Researcher: The target is thioredoxin: MKLEVLGTGCTKCKRMYDNVTEAVKKSGVLAEVTKVEALEEIVSRGVMMTPSLFLDGEEVVAGRVPTVNEIIEIIKENA

The starting binder is a nanobody: QLQLVESGGGLVQPGGSLRLSCEASGFIFGIDDEGWYRQAPGKQRELVAFIDSGGSTAYADSVKGRFTISRDNAKNTVYLQMNSLRPEDTAIYYCAKFVEEPLPGETVLKNYWGKGTPVTVSS

Here is the predicted structure of the unmutated complex.
Amino acid sequence: MKLEVLGTGCTKCKRMYDNVTEAVKKSGVLAEVTKVEALEEIVSRGVMMTPSLFLDGEEVVAGRVPTVNEIIEIIKENA
Amino acid sequence: QLQLVESGGGLVQPGGSLRLSCEASGFIFGIDDEGWYRQAPGKQRELVAFIDSGGSTAYADSVKGRFTISRDNAKNTVYLQMNSLRPEDTAIYYCAKFVEEPLPGETVLKNYWGKGTPVTVSS
């Protein structure tokens, strides 16, 4: 499973990354978590609102910070 | 490449104790977040005990007061001391290490897993 957090280092972007990594640790899923901060890469992905969360190449959250439990449920539904 | 090897599992009677070890080898870059997980037949893998890079620990409610996670950084080894074992503790126990790598324009967190060590608690 590949999880990508796209954002330029804002407070919400950092919070999403922290929540995603905590969810991975709590769920015990085999995953790679990438925080993408390069603006050119974020724009090339078609992201209009940050923070954005991608799961296996598909945007699953846009422009908000989901809770750790919400991310765990997203992981379980796609595991 | 980072490898994790669990040991110390086996058959034990209820009320007994076991100490699991997880030795890390290969490229080791600093002190990482680490944990013990278990999976019983027909159940999902669950977090048992966690130790962060700063040494703070957390435990599943079902093992609090009975299990202790500790780390020996000089040996690149994480331990799980399991006391007052119960039949419901029967599972395959896995260790995990969470390694964060900063790269230009991104940060990547990878998790690494051992192959597991079986623990059976039975009379």

Where do they meet?

Modeller: The binder's CDR3 loop runs along the target strand from Ala31 to Val36, pairing backbone to backbone. Beside it, CDR and framework residues gather around Lys25 on a target helix. Numbering is sequential along each chain, not an antibody scheme. All structures and outcomes here are computed predictions, not assay measurements.

Researcher: With that design as the baseline, what does Phe98Ser do in CDR3?

Modeller: It is predicted to be very damaging. Phe98 lies against target Lys25, and with serine no reliable pose emerges. The ring probably covers the lysine's hydrocarbon stem, which serine is too small to do.

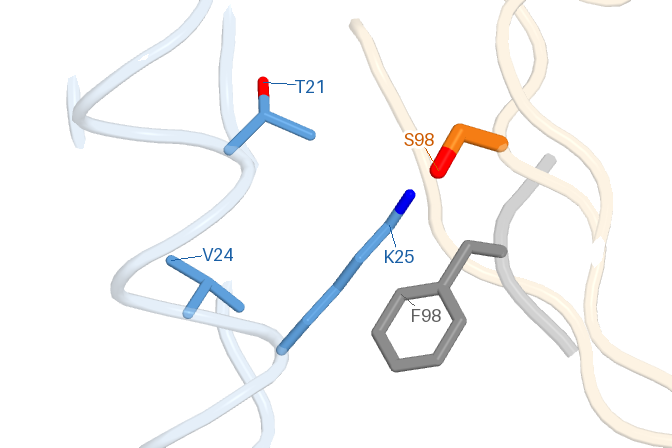
Phe98Ser, with the old side chain gray, the new one orange, and target Thr21, Val24 and Lys25 blue. Throughout, dashed lines are the polar contacts of just the one model drawn; the discussion ignores those that don't recur across predictions.

Researcher: And Glu100Met?

Modeller: It ranks far lower. Glu100 hydrogen-bonds to target Tyr17, and the mutant's placement is uncertain. Methionine is presumably a poor substitute for that polar partner.

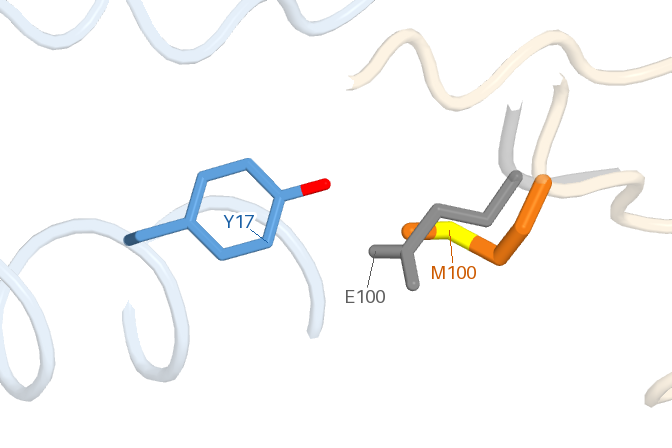
Glu100Met beside target Tyr17.

Researcher: What about Gly105Asp?

Modeller: It is predicted to destabilize the complex severely. Gly105 makes backbone hydrogen bonds with target Glu37 and Ala38, while the mutant has no dependable arrangement. A side chain may crowd this close approach, especially an acid near Glu37.

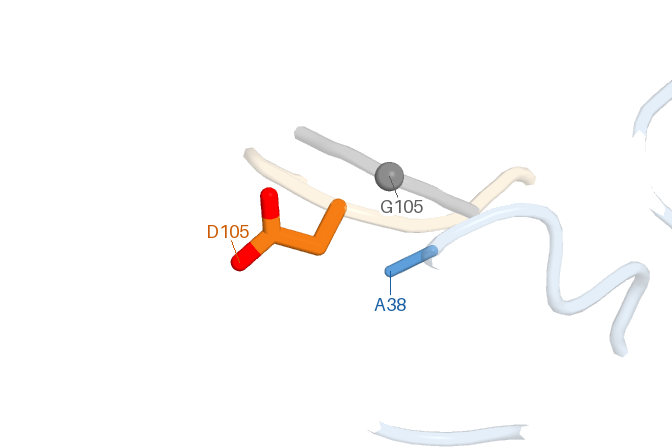
Gly105Asp beside target Ala38.

Researcher: How does Phe50Lys fare in CDR2?

Modeller: It is computed to be unfavorable. Phe50 also rests against target Lys25, so the mutation may replace a nonpolar contact with charge repulsion, though no trustworthy pose confirms this.

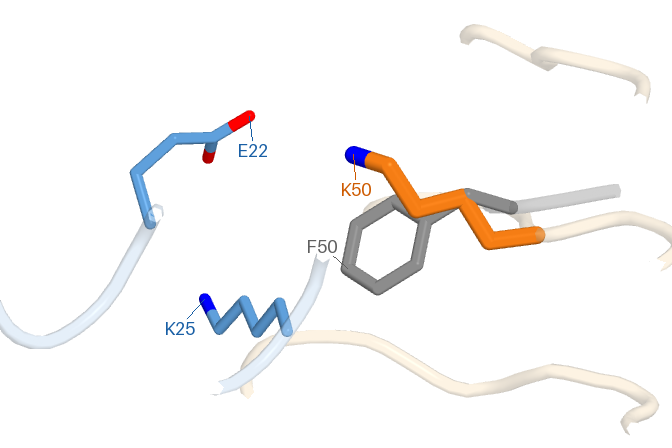
Phe50Lys with target Glu22 and Lys25.

Researcher: Back in CDR3, Val108Phe?

Modeller: That is predicted to weaken binding greatly. Val108 sits against target Glu32 and Thr34, and the mutant cannot be placed reliably. A ring may be too bulky for this strand surface.

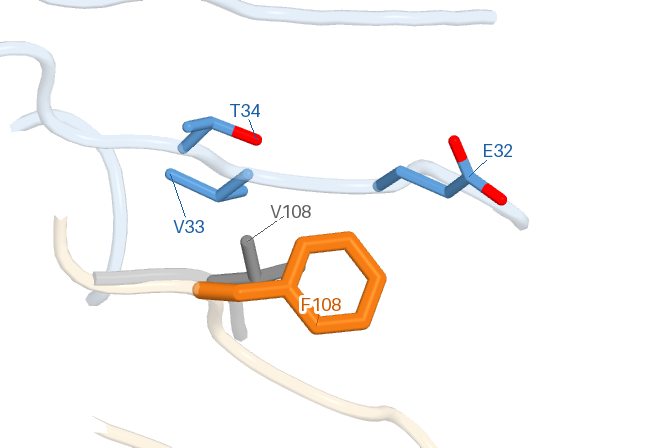
Val108Phe with target Glu32, Val33 and Thr34.

Researcher: What happens with Glu106Asp?

Modeller: It ranks far below the baseline. Glu106 touches target Thr34, whereas aspartate leaves the docking unresolved. The charge is unchanged, so the shorter reach is a plausible cause.

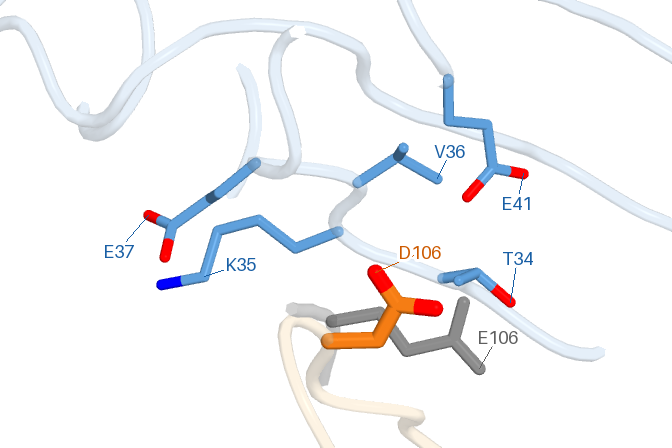
Glu106Asp with target Thr34 through Glu37, and Glu41.

Researcher: And Phe98His/Asn111Ile together?

Modeller: The pair is predicted to be highly damaging, with no clear pose. It replaces both the ring against target Lys25 and an asparagine that touches target Leu30 and hydrogen-bonds to the backbone of Val29 and Ala31. This step cannot apportion the blame.

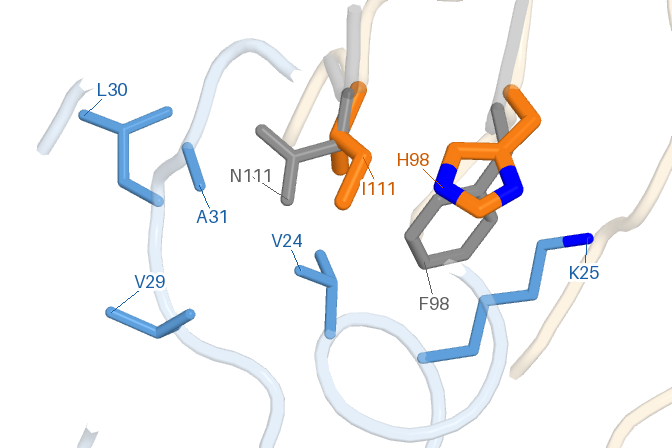
Phe98His/Asn111Ile laid onto the earlier design's pose, with target Lys25, Val29, Leu30 and Ala31.

Researcher: What does Asn111Phe do alone?

Modeller: It is computed to be strongly unfavorable, and the binder's position becomes uncertain. Phenylalanine has no amide to bond with the target backbone at Val29 and Ala31, which likely explains the loss.

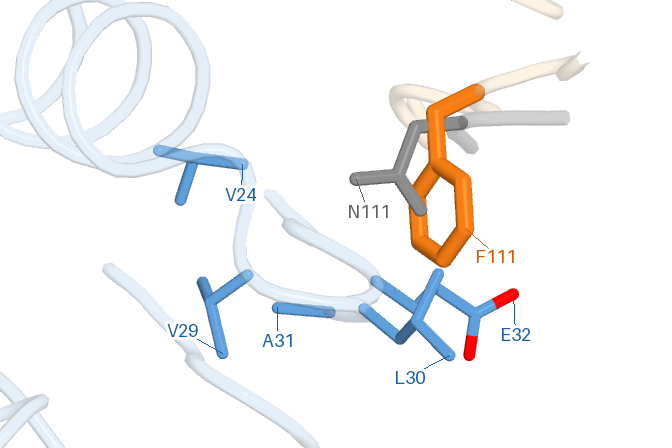
Asn111Phe with target Val29, Leu30 and Ala31.

Researcher: How about Thr107Gln?

Modeller: It ranks lower. Thr107 leans on target Lys35 and pairs with its backbone, but glutamine yields no convincing pose. Threonine's beta-branched side chain favors extended strands and may help hold that pairing.

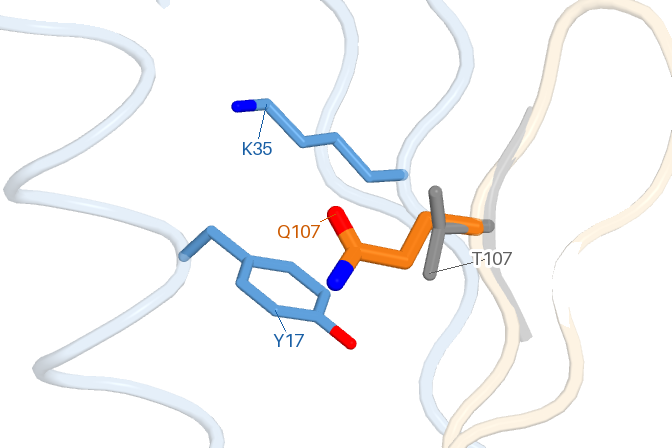
Thr107Gln with target Tyr17 and Lys35.

Researcher: And Lys110Arg?

Modeller: It is predicted to strengthen binding and becomes the baseline. Both residues lie against target Glu32 and form a salt bridge with it, so the contacts alone do not explain the gain. Arginine's broad guanidinium group may meet the carboxylate better.

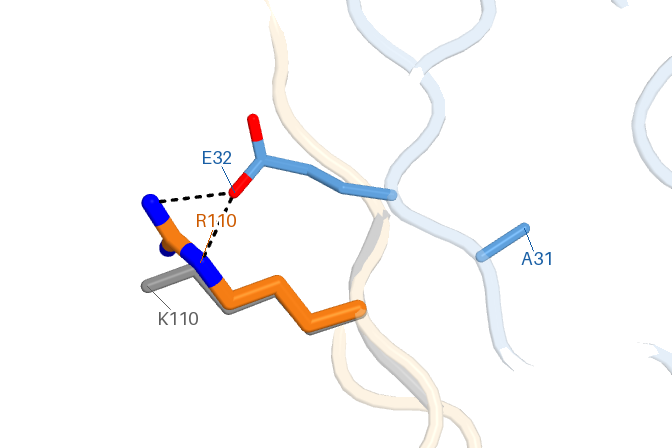
Lys110Arg with target Ala31 and Glu32.

Researcher: What does Glu106Arg do on that baseline?

Modeller: It is predicted to be advantageous and is carried forward. Contact with target Thr34 persists, and binder Asn111 gains a backbone-to-backbone hydrogen bond with target Ala31. A long, positive side chain plausibly suits the neighborhood of target Glu37 and Glu41.

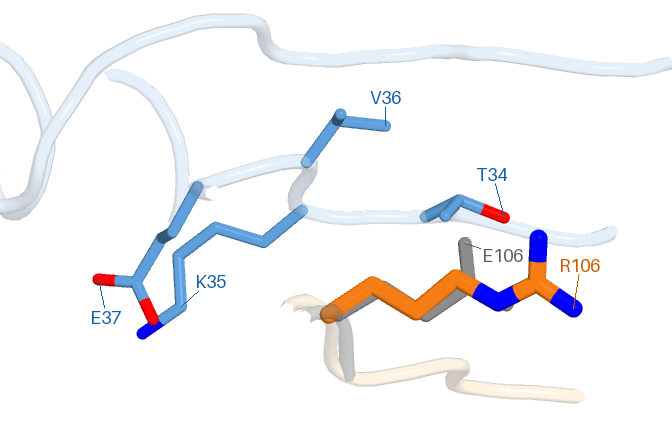
Glu106Arg with target Thr34 through Glu37.

Researcher: What about Val108Ile?

Modeller: It is predicted to be tolerated, ranking about level, so the baseline keeps valine. Isoleucine retains target Glu32 but loses Thr34, and binder Asn111's new backbone bond disappears. Those losses appear to cost little overall.

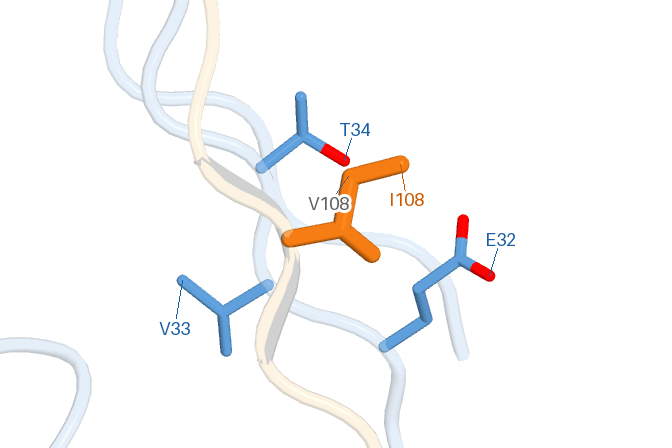
Val108Ile with target Glu32, Val33 and Thr34.

Researcher: And Arg106Tyr?

Modeller: It is predicted to weaken binding. Tyrosine leaves target Thr34 for Val36, Ala38 and Glu41. That broader contact apparently fails to make up for the lost charge or the Thr34 contact.

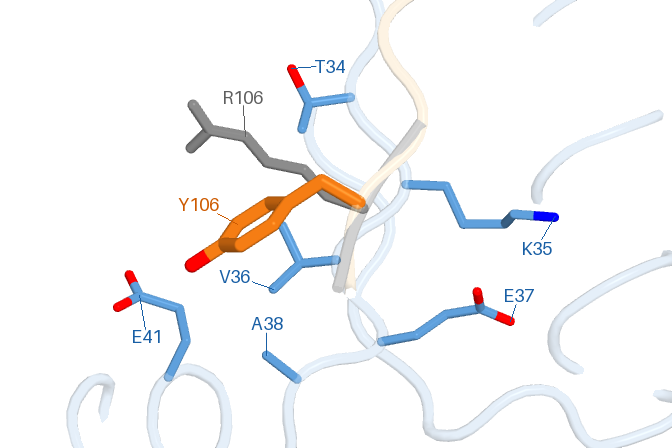
Arg106Tyr with target Thr34, Val36, Ala38 and Glu41.

Researcher: How does Arg106Ser/Leu109Val fare?

Modeller: It ranks far lower, without a credible pose. In the baseline, Arg106 meets target Thr34, while Leu109 nestles against target Thr21 and Val33 and pairs with the latter's backbone. Both side chains shrink, and either could be responsible.

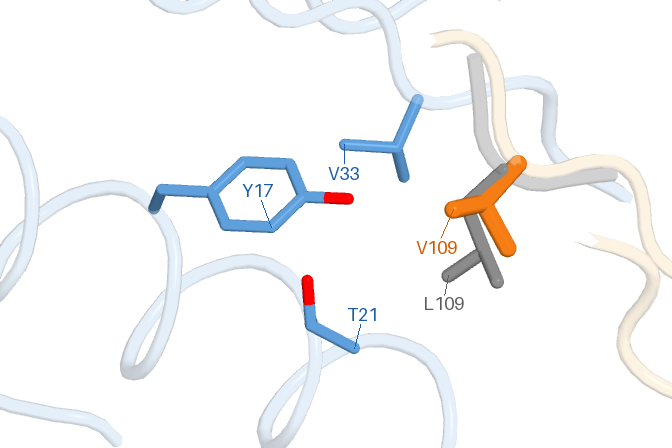
Leu109Val with target Tyr17, Thr21 and Val33.

Researcher: What about Glu100Leu/Val108Leu?

Modeller: This step is predicted to destabilize the complex greatly. Leu100 only grazes target Tyr17, where glutamate made a hydrogen bond, and Leu108 keeps target Glu32 but not Thr34. Binder Thr107 and Leu109 also lose their packing against target Lys35 and Val33, respectively. The loop seems to loosen, though neither mutation is isolated.

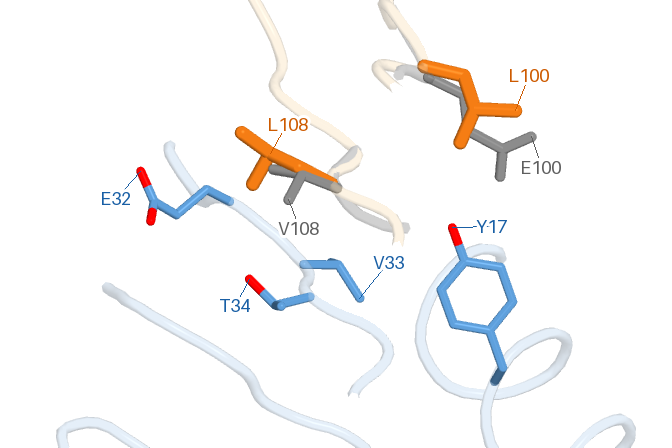
Glu100Leu/Val108Leu with target Tyr17, Glu32, Val33 and Thr34.

Researcher: And Arg110Asn?

Modeller: It is computed to be unfavorable. The salt bridge to target Glu32 goes, and the short, neutral asparagine finds no lasting partner. Binder Asn111 also loses contacts along target Val29 to Ala31, suggesting that arginine steadies its neighbor. New packing between binder Glu100 and target Tyr17 does not compensate.

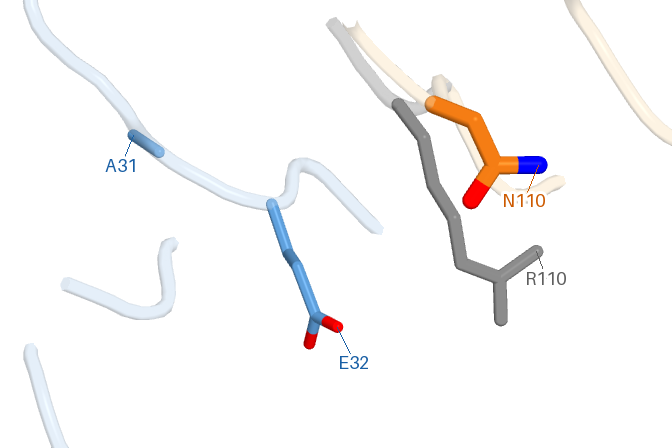
Arg110Asn with target Ala31 and Glu32.

Researcher: What does Val108Ile/Leu109Phe do?

Modeller: It is predicted to stabilize the complex and becomes the baseline. Phe109 keeps leucine's contacts and also reaches target Val24 and Lys25, while binder Glu100 settles against target Tyr17. Ile108 again touches only target Glu32. Since Val108Ile alone is neutral, the ring probably supplies the gain, perhaps by filling space between helix and strand.

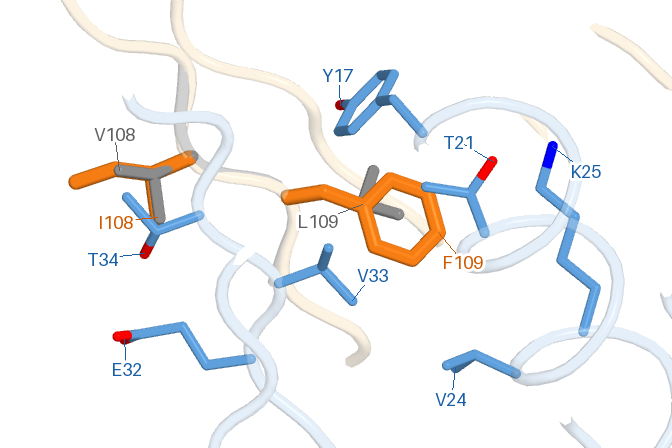
Val108Ile/Leu109Phe with target Thr21, Val24, Lys25, Glu32 and Val33.

Researcher: How about Ile108Ser?

Modeller: It is predicted to be very damaging. Serine trades packing against target Glu32 for a hydrogen bond to it. That bond must compete with water, and likely cannot replace a nonpolar, strand-favoring side chain.

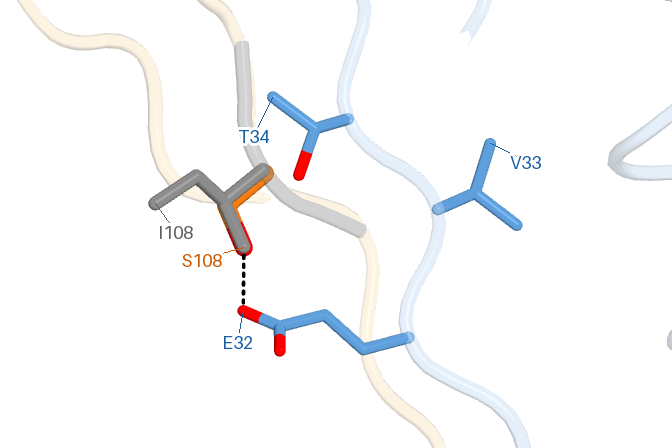
Ile108Ser with target Glu32, Val33 and Thr34.

Researcher: And Phe109Tyr?

Modeller: It ranks about the same, and phenylalanine stays. Tyrosine keeps target Thr21 and Val33, including the backbone bond, but loses Val24 and Lys25, and binder Glu100 loses its packing against target Tyr17. An aromatic ring may therefore matter more than those particular contacts.

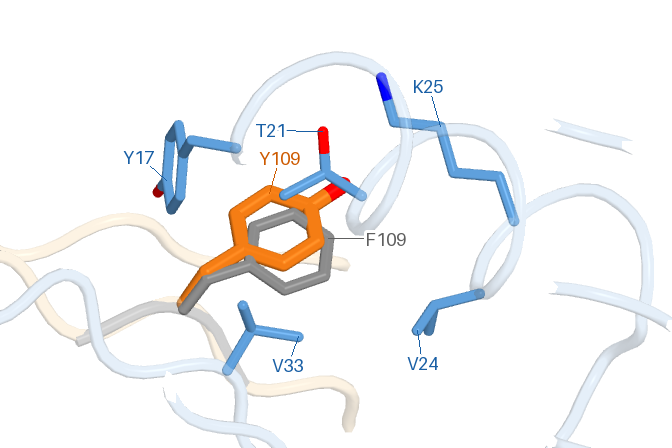
Phe109Tyr with target Tyr17, Thr21, Val24, Lys25 and Val33.

Researcher: Which design ranks highest overall?

Modeller: The one carrying Glu106Arg/Val108Ile/Leu109Phe/Lys110Arg: QLQLVESGGGLVQPGGSLRLSCEASGFIFGIDDEGWYRQAPGKQRELVAFIDSGGSTAYADSVKGRFTISRDNAKNTVYLQMNSLRPEDTAIYYCAKFVEEPLPGRTIFRNYWGKGTPVTVSS

It ranks far above the start, with a confidently modelled interface in which Arg106 also forms a salt bridge with target Glu41.

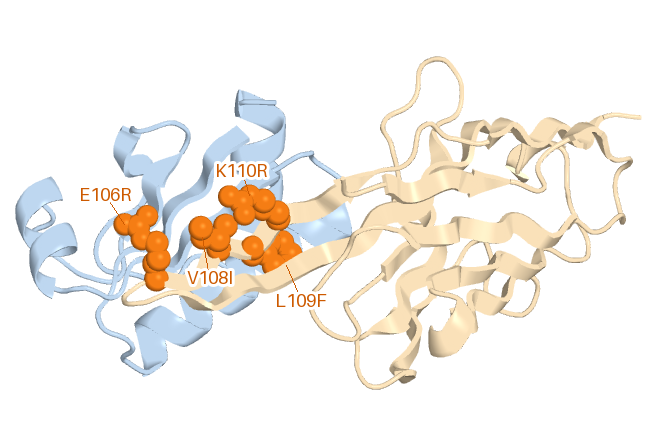
The final complex, with the target pale blue, the binder pale orange, and side chains that differ from the start as orange spheres.

Researcher: What does this target want from a binder?

Modeller: The predictions favor a CDR3 that pairs with the target backbone through Gly105, Thr107 and residue 109. Along it, they prefer arginine at 106 and 110, facing target Glu41 and Glu32, valine or isoleucine at 108, and an aromatic ring at 109 between helix and strand. They also favor keeping binder Phe50 and Phe98 around target Lys25, Glu100 for target Tyr17, and Asn111 for the target backbone. Binder Asp33, Tyr37 and Trp113 complete the site at target Lys25 and Gly28, but their preferences are untested.

The predictions argue against replacing Gly105 with an acid, shortening residue 106, putting a ring or a small polar group at 108, removing the charge at 110, or swapping the hydrogen-bonding side chains at 100 and 111 for nonpolar ones.